Student: The target is a DUF7878 domain-containing protein from Bacillaceae.

Target sequence: MFRSKHNIPKVKFDYKFTSDESDIPMKMRKGPSVAMRVEGELEIKINEITYFKENIALLEFYVSLNEWIKKNKKKNKVTEYRYYTMEYEKGEPIISLIPFDYKARLTTIWETQQLYNVFDLDYITEQMEISRKKLGRDIEHHYRISLKSFVGKIPLRKY

Starting minibinder: QTEVEMEYTAESAAGDIVLLTAMYPDPNEVSPEELQEKKEDFKEAFLKRYNRRQAIERARRGEDR

Here is the predicted structure of the unmutated complex.
């Protein structure tokens, strides 16, 4: 496959929920298990080609993105994003964004295939922020929960 | 607001269930019995996902029949 060295890749974050509100017991809807019961298939495409496709804890993913955005605002720069999931016992992130200069590399330990994964920093950061906002609204809609009740309440795994 | 942080341990798949109390920043919001019930429910939900993930990883390595 030929690849132009001036080609700027595009990324898309898509998801499909694989559970719903009936999978969350009524008395547990403000409890920690929601982080594990809100689940679905995340697909990351680079130039319309699948790069990552796994069923993950989508609320956990949302919280990790939210904490990263908050950290970036506090430090006034784009920091490295590292998504550690509790369901993966090794102490390494399953998805990372690694900034360098005006660019960033998007990596995963579960890539479906090797693809060129370097993006303009501002572009990929904006796409991840858009995805976080949309995911948050979709979670609230699909599961009929309020994400404000989970600020500071999602279990943290220390590494 | 007080953030409560508990130490947790990760062990085997079946034992990986220690929760941070940051989820309950005011311990007066829940009884000890309610807290224990929520921890058990989290353990159940977590183990379901963890076991599914282990099965997928085994199949990808060719270890599952």
């Amino acid at each position: 496959m030929f690849r132009s060295k001036h080609n700027i890749p595009k990324v898309k974050f898509d998801y499909k929920f694989t559970s719903d509100e009936s999978d969350i017991p009524m008395k547990m809807r403000k409890g920690p298990s929601v982080a594990m019961r809100v689940e679905g298939e995340l697909e990351i495409k680079i130039n319309e080609i699948t790069y990552f496709k796994e069923n993950i804890a989508l609320l956990e993913f949302y919280v990790s993105l939210n904490e990263w955005i908050k950290k970036n605002k506090k430090k006034n720069k784009v920091t490295e994003y590292r998504y550690y999931t509790m369901e993966y016992e090794k102490g390494e992130p399953i998805i990372s964004l690694i900034p360098f200069d005006y660019k960033a590399r998007l990596t995963t330990i579960w890539e479906t295939q090797q693809l060129y994964n370097v993006f303009d920093l501002d572009y990929i950061t904006e796409q991840m922020e858009i995805s976080r906002k949309k995911l948050g609204r979709d979670i609230e809609h699909h599961y009929r929960i309020s994400l404000k009740s989970f600020v500071g309440k999602i279990p943290l795994r220390k590494y | 607001q007080t953030e409560v942080e508990m130490e947790y341990t990760a062990e085997s798949a079946a034992g990986d269930i220690v929760l941070l109390t940051a989820m309950y920043p005011d311990p007066n919001e829940v009884s000890p019995e309610e807290l224990q019930e929520k921890k058990e429910d989290f353990k159940e939900a977590f183990l379901k996902r963890y076991n599914r993930r282990q099965a997928i990883e085994r199949a990808r390595r060719g270890e599952d029949r």

Tutor: Every structure and binding effect discussed here is a computational prediction, not a measurement.

Student: The binder's Y24, on strand 2, only grazes target G31 and P32. Is Y24->L a good or bad idea for binding?

Tutor: Neither, really. Predicted binding holds steady. Leucine settles against target P32 while binder L19 loses that contact, perhaps an even trade. The starting design remains the template, our best so far.

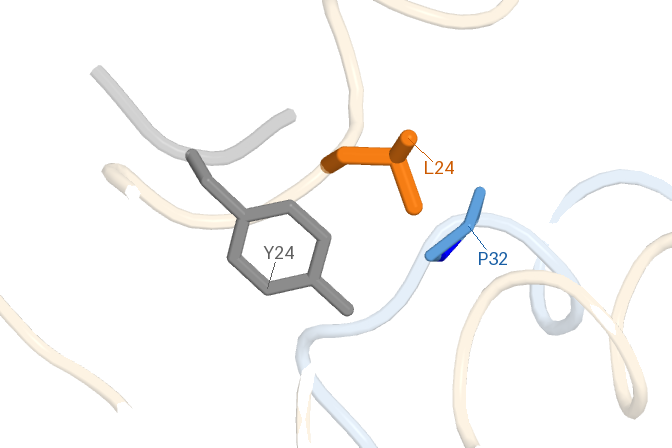
Y24->L near target P32, with the old binder overlaid on the new pose, the old side chain gray, the new orange and target residues blue. Each close-up shows one of several predicted models, with close polar atoms joined by dashes; the text follows the consensus of the predictions, so the two can differ.

Student: Binder Q1, in a loop, and L20, on strand 2, have no lasting target contact. Do Q1->P and L20->I improve complementarity?

Tutor: Yes, modelled binding improves, and this variant becomes the template. Neither new residue makes steady contact, but the pose shifts. Binder E3 meets target K153, binder A22 takes over target P32 from L19 and M23, and binder K38 loses a hydrogen bond. The benefit seems indirect, and neither replacement can be credited alone.

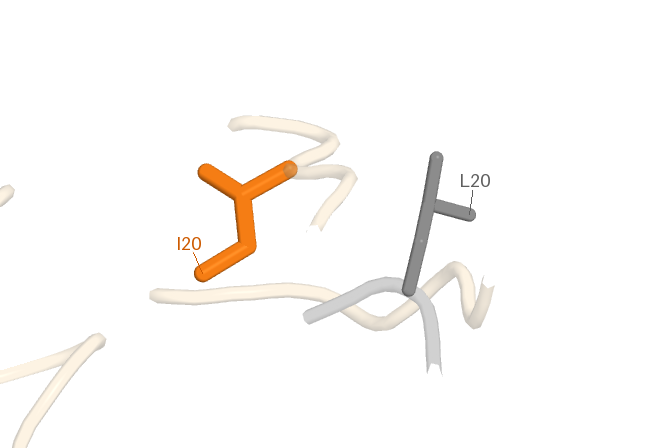
L20->I, with the old binder overlaid on the new pose and no target residue near enough to draw.

Student: T21, on binder strand 2, brushes target M86 and P155. Would T21->E be preferred over the template?

Tutor: No, the template is predicted to bind better. Glutamate finds no steady partner, and the binder's recently gained E3 and A22 contacts disappear. A charge may sit poorly beside that nonpolar patch.

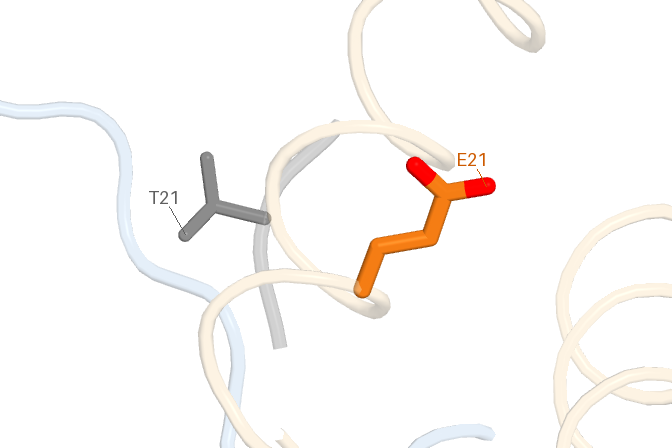
T21->E, with the old binder overlaid on the new pose and no target residue within drawing range.

Student: D41, on the binder's helix, touches target M28, hydrogen-bonds to S33 and forms a salt bridge with R37. Does D41->F compromise binding?

Tutor: Yes, it compromises predicted binding. The ring reaches target P25, M28, S33, V34 and R37, but the salt bridge and the bond to S33 are gone. Broader packing apparently cannot repay those polar interactions.

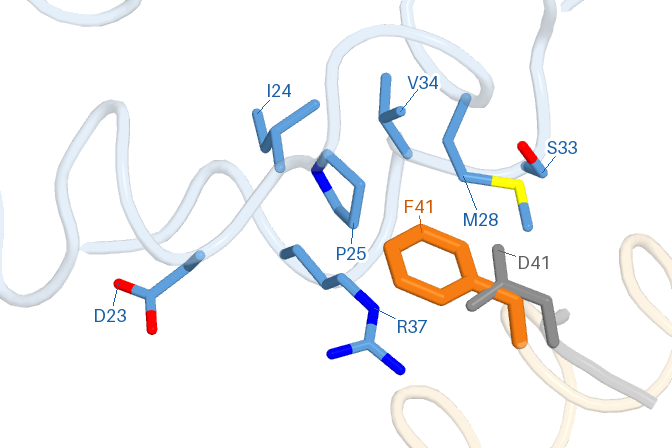
D41->F among target P25, M28, S33, V34 and R37.

Student: Binder V18, on strand 2, touches target E89, while the helix's F42 rests on target P32, S33, M36 and M86. Where does V18->F with F42->W stand?

Tutor: Behind the template in predicted binding. F18 lies against target R157 instead, and W42 exchanges target M36 for P155. Either larger side chain could be upsetting the fit.

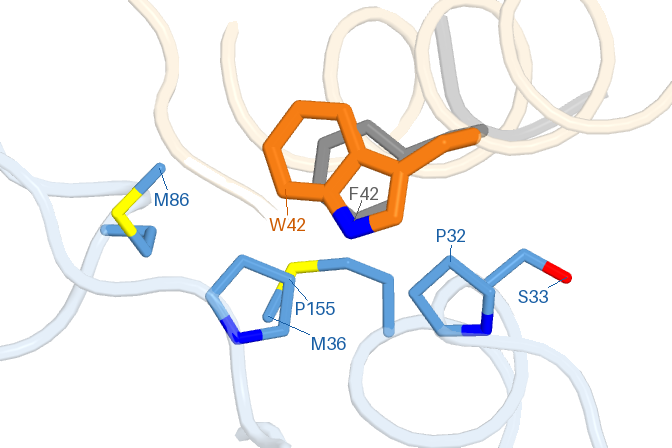
F42->W with target P32, S33, M36, M86 and P155.

Student: The binder's helical R49 lies against target M36, I56, A57 and E87, forms salt bridges with E39 and E87, and hydrogen-bonds to N55. True or false: R49->Y would outperform the template.

Tutor: False, it is expected to underperform by a wide margin. Tyrosine keeps the packing and hydrogen-bonds to target E39 and the backbone of I56 and A57, but loses the salt bridges and the bonds to N55. A rigid, neutral ring probably suits this acidic site poorly.

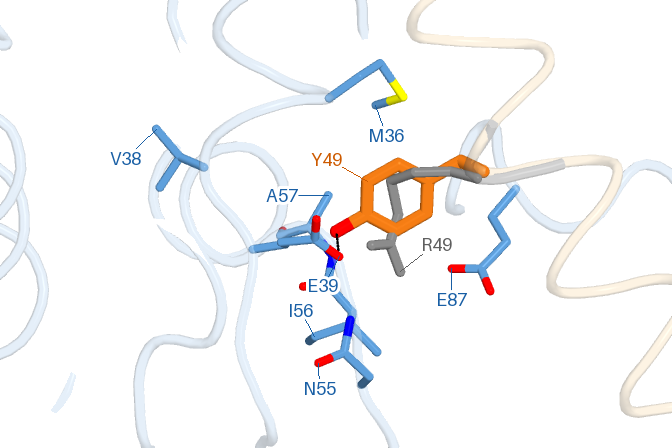
R49->Y amid target M36, E39, N55, I56, A57 and E87.

Student: Binder V18 touches target E89, and the helix's K38 touches target M28. V18->H with K38->W: good idea or bad?

Tutor: Bad idea; computed binding drops. H18 only skims target R157. W38 spreads over target M28, K30, G31 and P32 and bonds to the K27 backbone, while binder E37 loses its packing on K27 and M28. Tryptophan may displace its neighbor, though histidine could also be responsible.

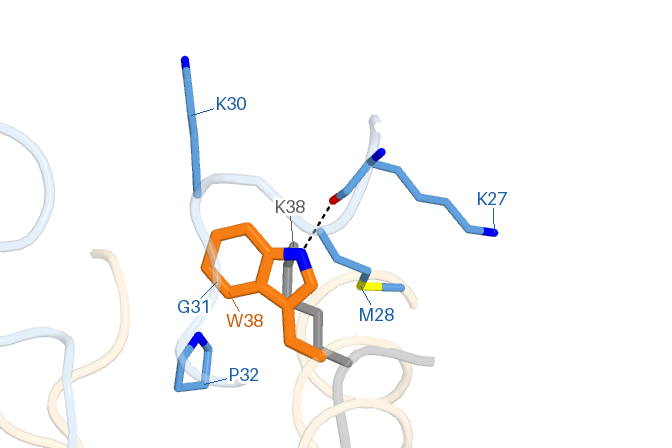
K38->W beside target K27, M28, K30, G31 and P32.

Student: On the binder's helix, A45 touches target R37, and Y50 rests on target E87 and E89, hydrogen-bonding to the latter. Do A45->E and Y50->K improve complementarity?

Tutor: No, predicted binding worsens sharply. The pose is too uncertain to read contacts from. Glutamate might crowd a spot suited to alanine, and lysine gives up the aromatic ring, but both explanations are conjecture.

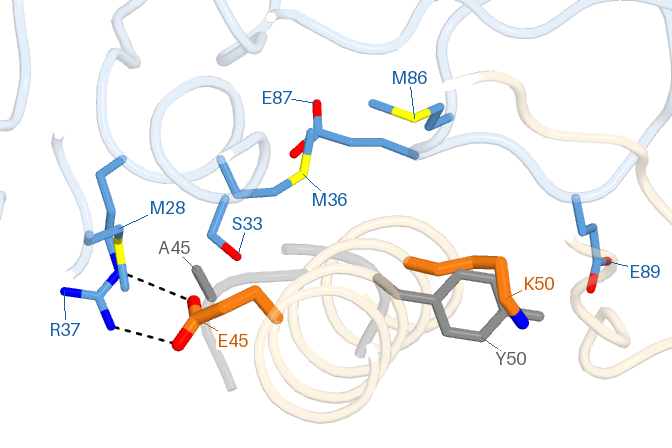
A45->E and Y50->K with target S33, M36, R37, E87 and E89.

Student: Back to binder R49, with its packing and its bridges to target E39 and E87. Would R49->M be preferred?

Tutor: No, the template binds better in the model. Methionine still lies against target M36, I56, A57 and E87, but makes no salt bridges or hydrogen bonds. That suggests arginine's charged tip contributes beyond packing.

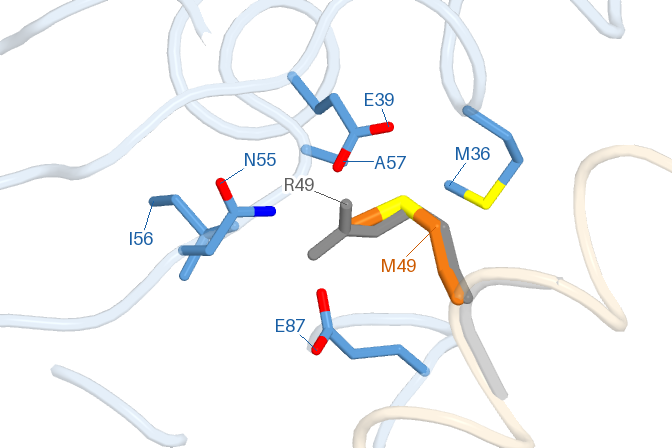
R49->M amid target M36, E39, N55, I56, A57 and E87.

Student: Farther along the binder's helix, R53 pairs with target E54 and E87 and touches W110, while R60 also pairs with target E54. Do R53->I and R60->E compromise binding?

Tutor: No, the variant is predicted to match the template, which stays. I53 retains packing on target E87 and W110, E60 has no steady partner, and their salt bridges vanish. New contacts may compensate, including binder E7 and L19 with target K158, or these bridges may simply matter less.

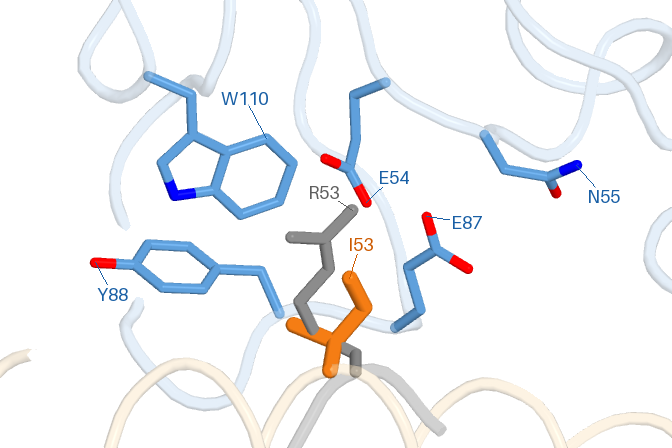
R53->I near target E54, N55, E87, Y88 and W110.

Student: In this template, binder Y24 rests on target P32, and R49 bridges target E39 and E87. Where does Y24->P with R49->A stand?

Tutor: Behind the template, by prediction. P24 has no steady contact, and A49 scarcely reaches target M36 and E87. Losing arginine's network probably hurts, but proline, lacking a backbone NH, could also disturb strand 2.

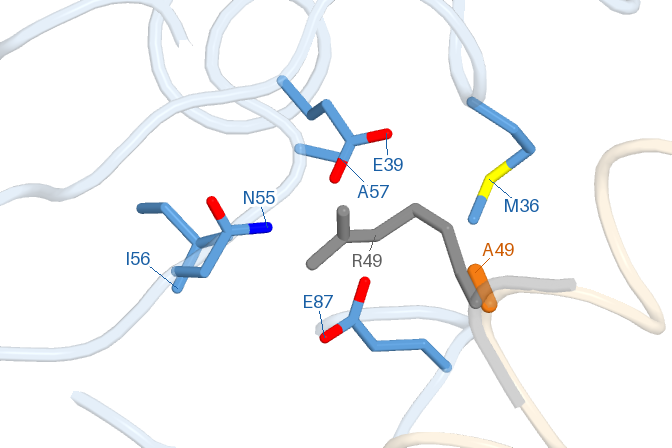
R49->A with target M36, E39, N55, I56, A57 and E87.

Student: With binder Y24 now resting on target P32, true or false: Y24->L would outperform this template.

Tutor: True, it is predicted to bind better and becomes the template. Leucine itself only grazes target P32, but binder M23 gains target P155, and binder A45 gains target S33 and M36. The smaller side chain may let other residues settle closer. The same replacement tied earlier, so its value seems to depend on the pose that came with P1 and I20.

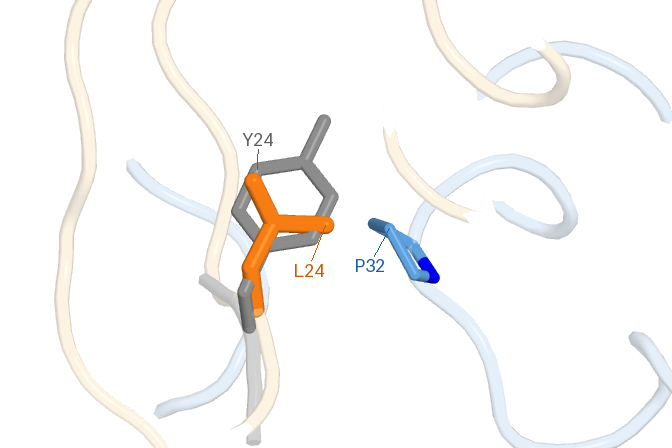
Y24->L beside target P32.

Student: Binder V18 still touches target E89. Is V18->H alone a good or bad idea?

Tutor: Bad idea; predicted binding drops steeply. Histidine moves to target P155 and the pose shifts. Binder L19 gains nonpolar contacts, but binder E3 loses its salt bridge with target K153, and binder T21 leaves P155. Valine, which favors strands, may help keep this one positioned.

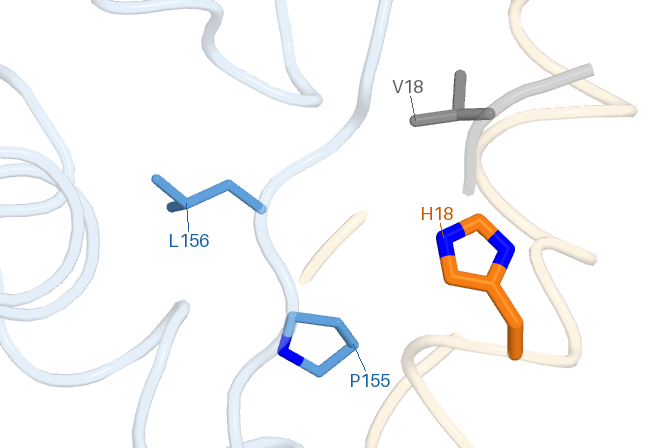
V18->H near target P155 and L156, with the old binder overlaid on the new pose.

Student: Binder R49 bridges target E39 and E87, and binder Y50 touches E87 and hydrogen-bonds to target E89. Do R49->N and Y50->H improve complementarity?

Tutor: No, modelled binding is far worse. N49 bonds to the target's M36 backbone and touches E87 without any salt bridge, while H50 keeps only packing on target E89. Both side chains may be too short to sustain the network, though their shares cannot be separated.

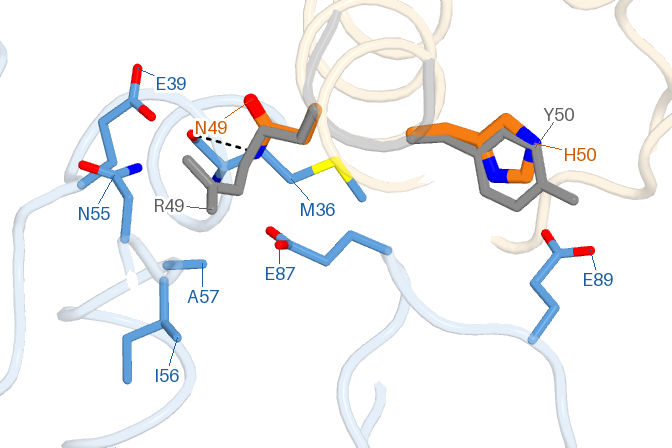
R49->N and Y50->H with target M36, E39, N55, E87 and E89.

Student: Binder L24 makes only glancing contact with target P32. Would L24->T be preferred?

Tutor: No, the template is expected to bind better. Threonine has no steady contact, binder T21 and M23 lose target P155, and binder A22 loses target P32. Binder D16 also approaches the like-charged target E89. Leucine seems to matter through how it seats the strand.

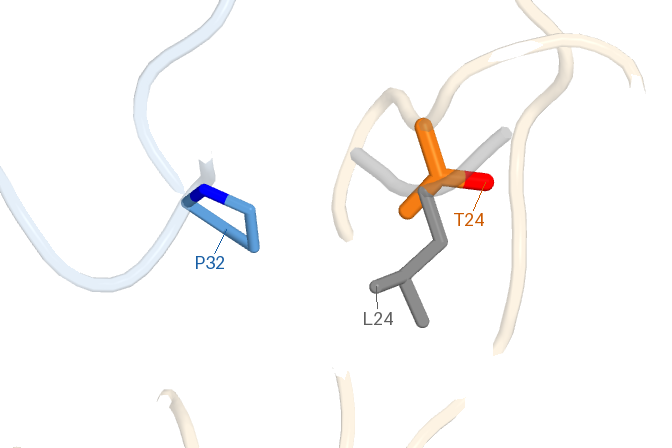
L24->T beside target P32.

Student: Binder E3, on strand 1, forms a salt bridge with target K153, and binder F42 rests on target P32 and M86. Do E3->D and F42->E compromise binding?

Tutor: Yes, severely, according to the prediction. No reliable pose emerges, so the new contacts are unknown. Burying a carboxylate against proline and methionine is a plausible cause, though the shorter aspartate might also weaken the bridge.

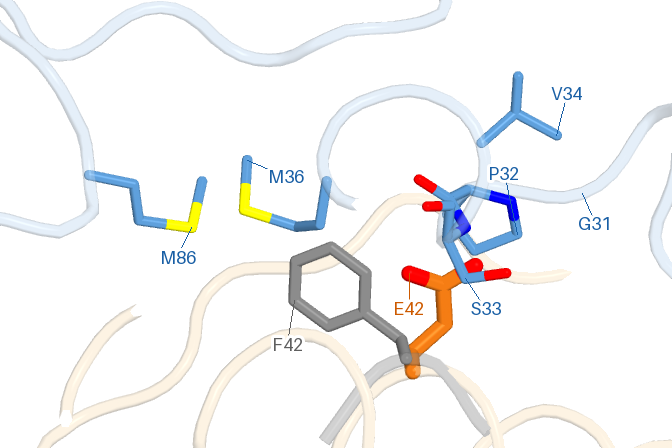
F42->E near target P32, S33, M36 and M86, with the variant overlaid on the earlier design's pose.

Student: Which design is best overall?

Tutor: The one carrying Q1->P, L20->I and Y24->L. It is predicted to bind far better than the start, with a confidently modelled interface.

Final sequence: PTEVEMEYTAESAAGDIVLITAMLPDPNEVSPEELQEKKEDFKEAFLKRYNRRQAIERARRGEDR

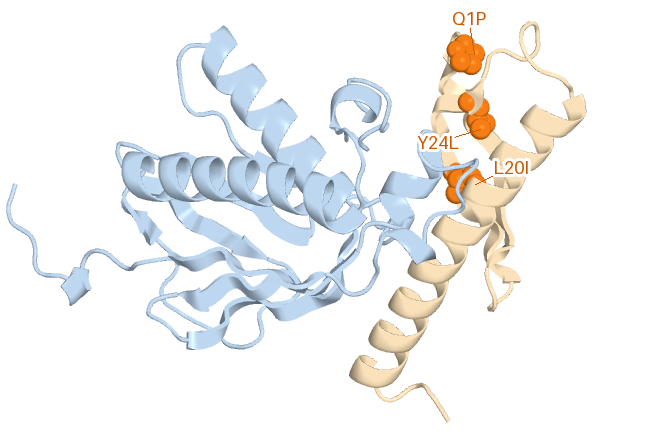
The final complex, with the target pale blue, the binder pale orange and side chains that differ from the start as orange spheres.

Student: What does this target want from a binder?

Tutor: The predictions favor a helix that matches both charged and nonpolar patches. The clearest preferences are binder R49, between target E39 and E87, and binder D41, facing target S33 and R37. The binder's aromatic F42 and F46 cover target P32, M36 and M86, its small A45 fits close to the target helix, and its Y50 bonds to target E89. Those assignments are less certain, since F46 is never varied and the others change only in pairs. The salt bridges from binder R53 and R60 appear more negotiable.

On binder strand 2, the predictions favor valine at 18, uncharged threonine at 21, and leucine at 24 once P1 and I20 are present. The gains come from residues with little or no target contact, probably by adjusting how the binder sits. Avoid trading the salt bridges at 41 or 49 for packing, placing acids against the nonpolar patch, or putting histidine at 18 or threonine at 24.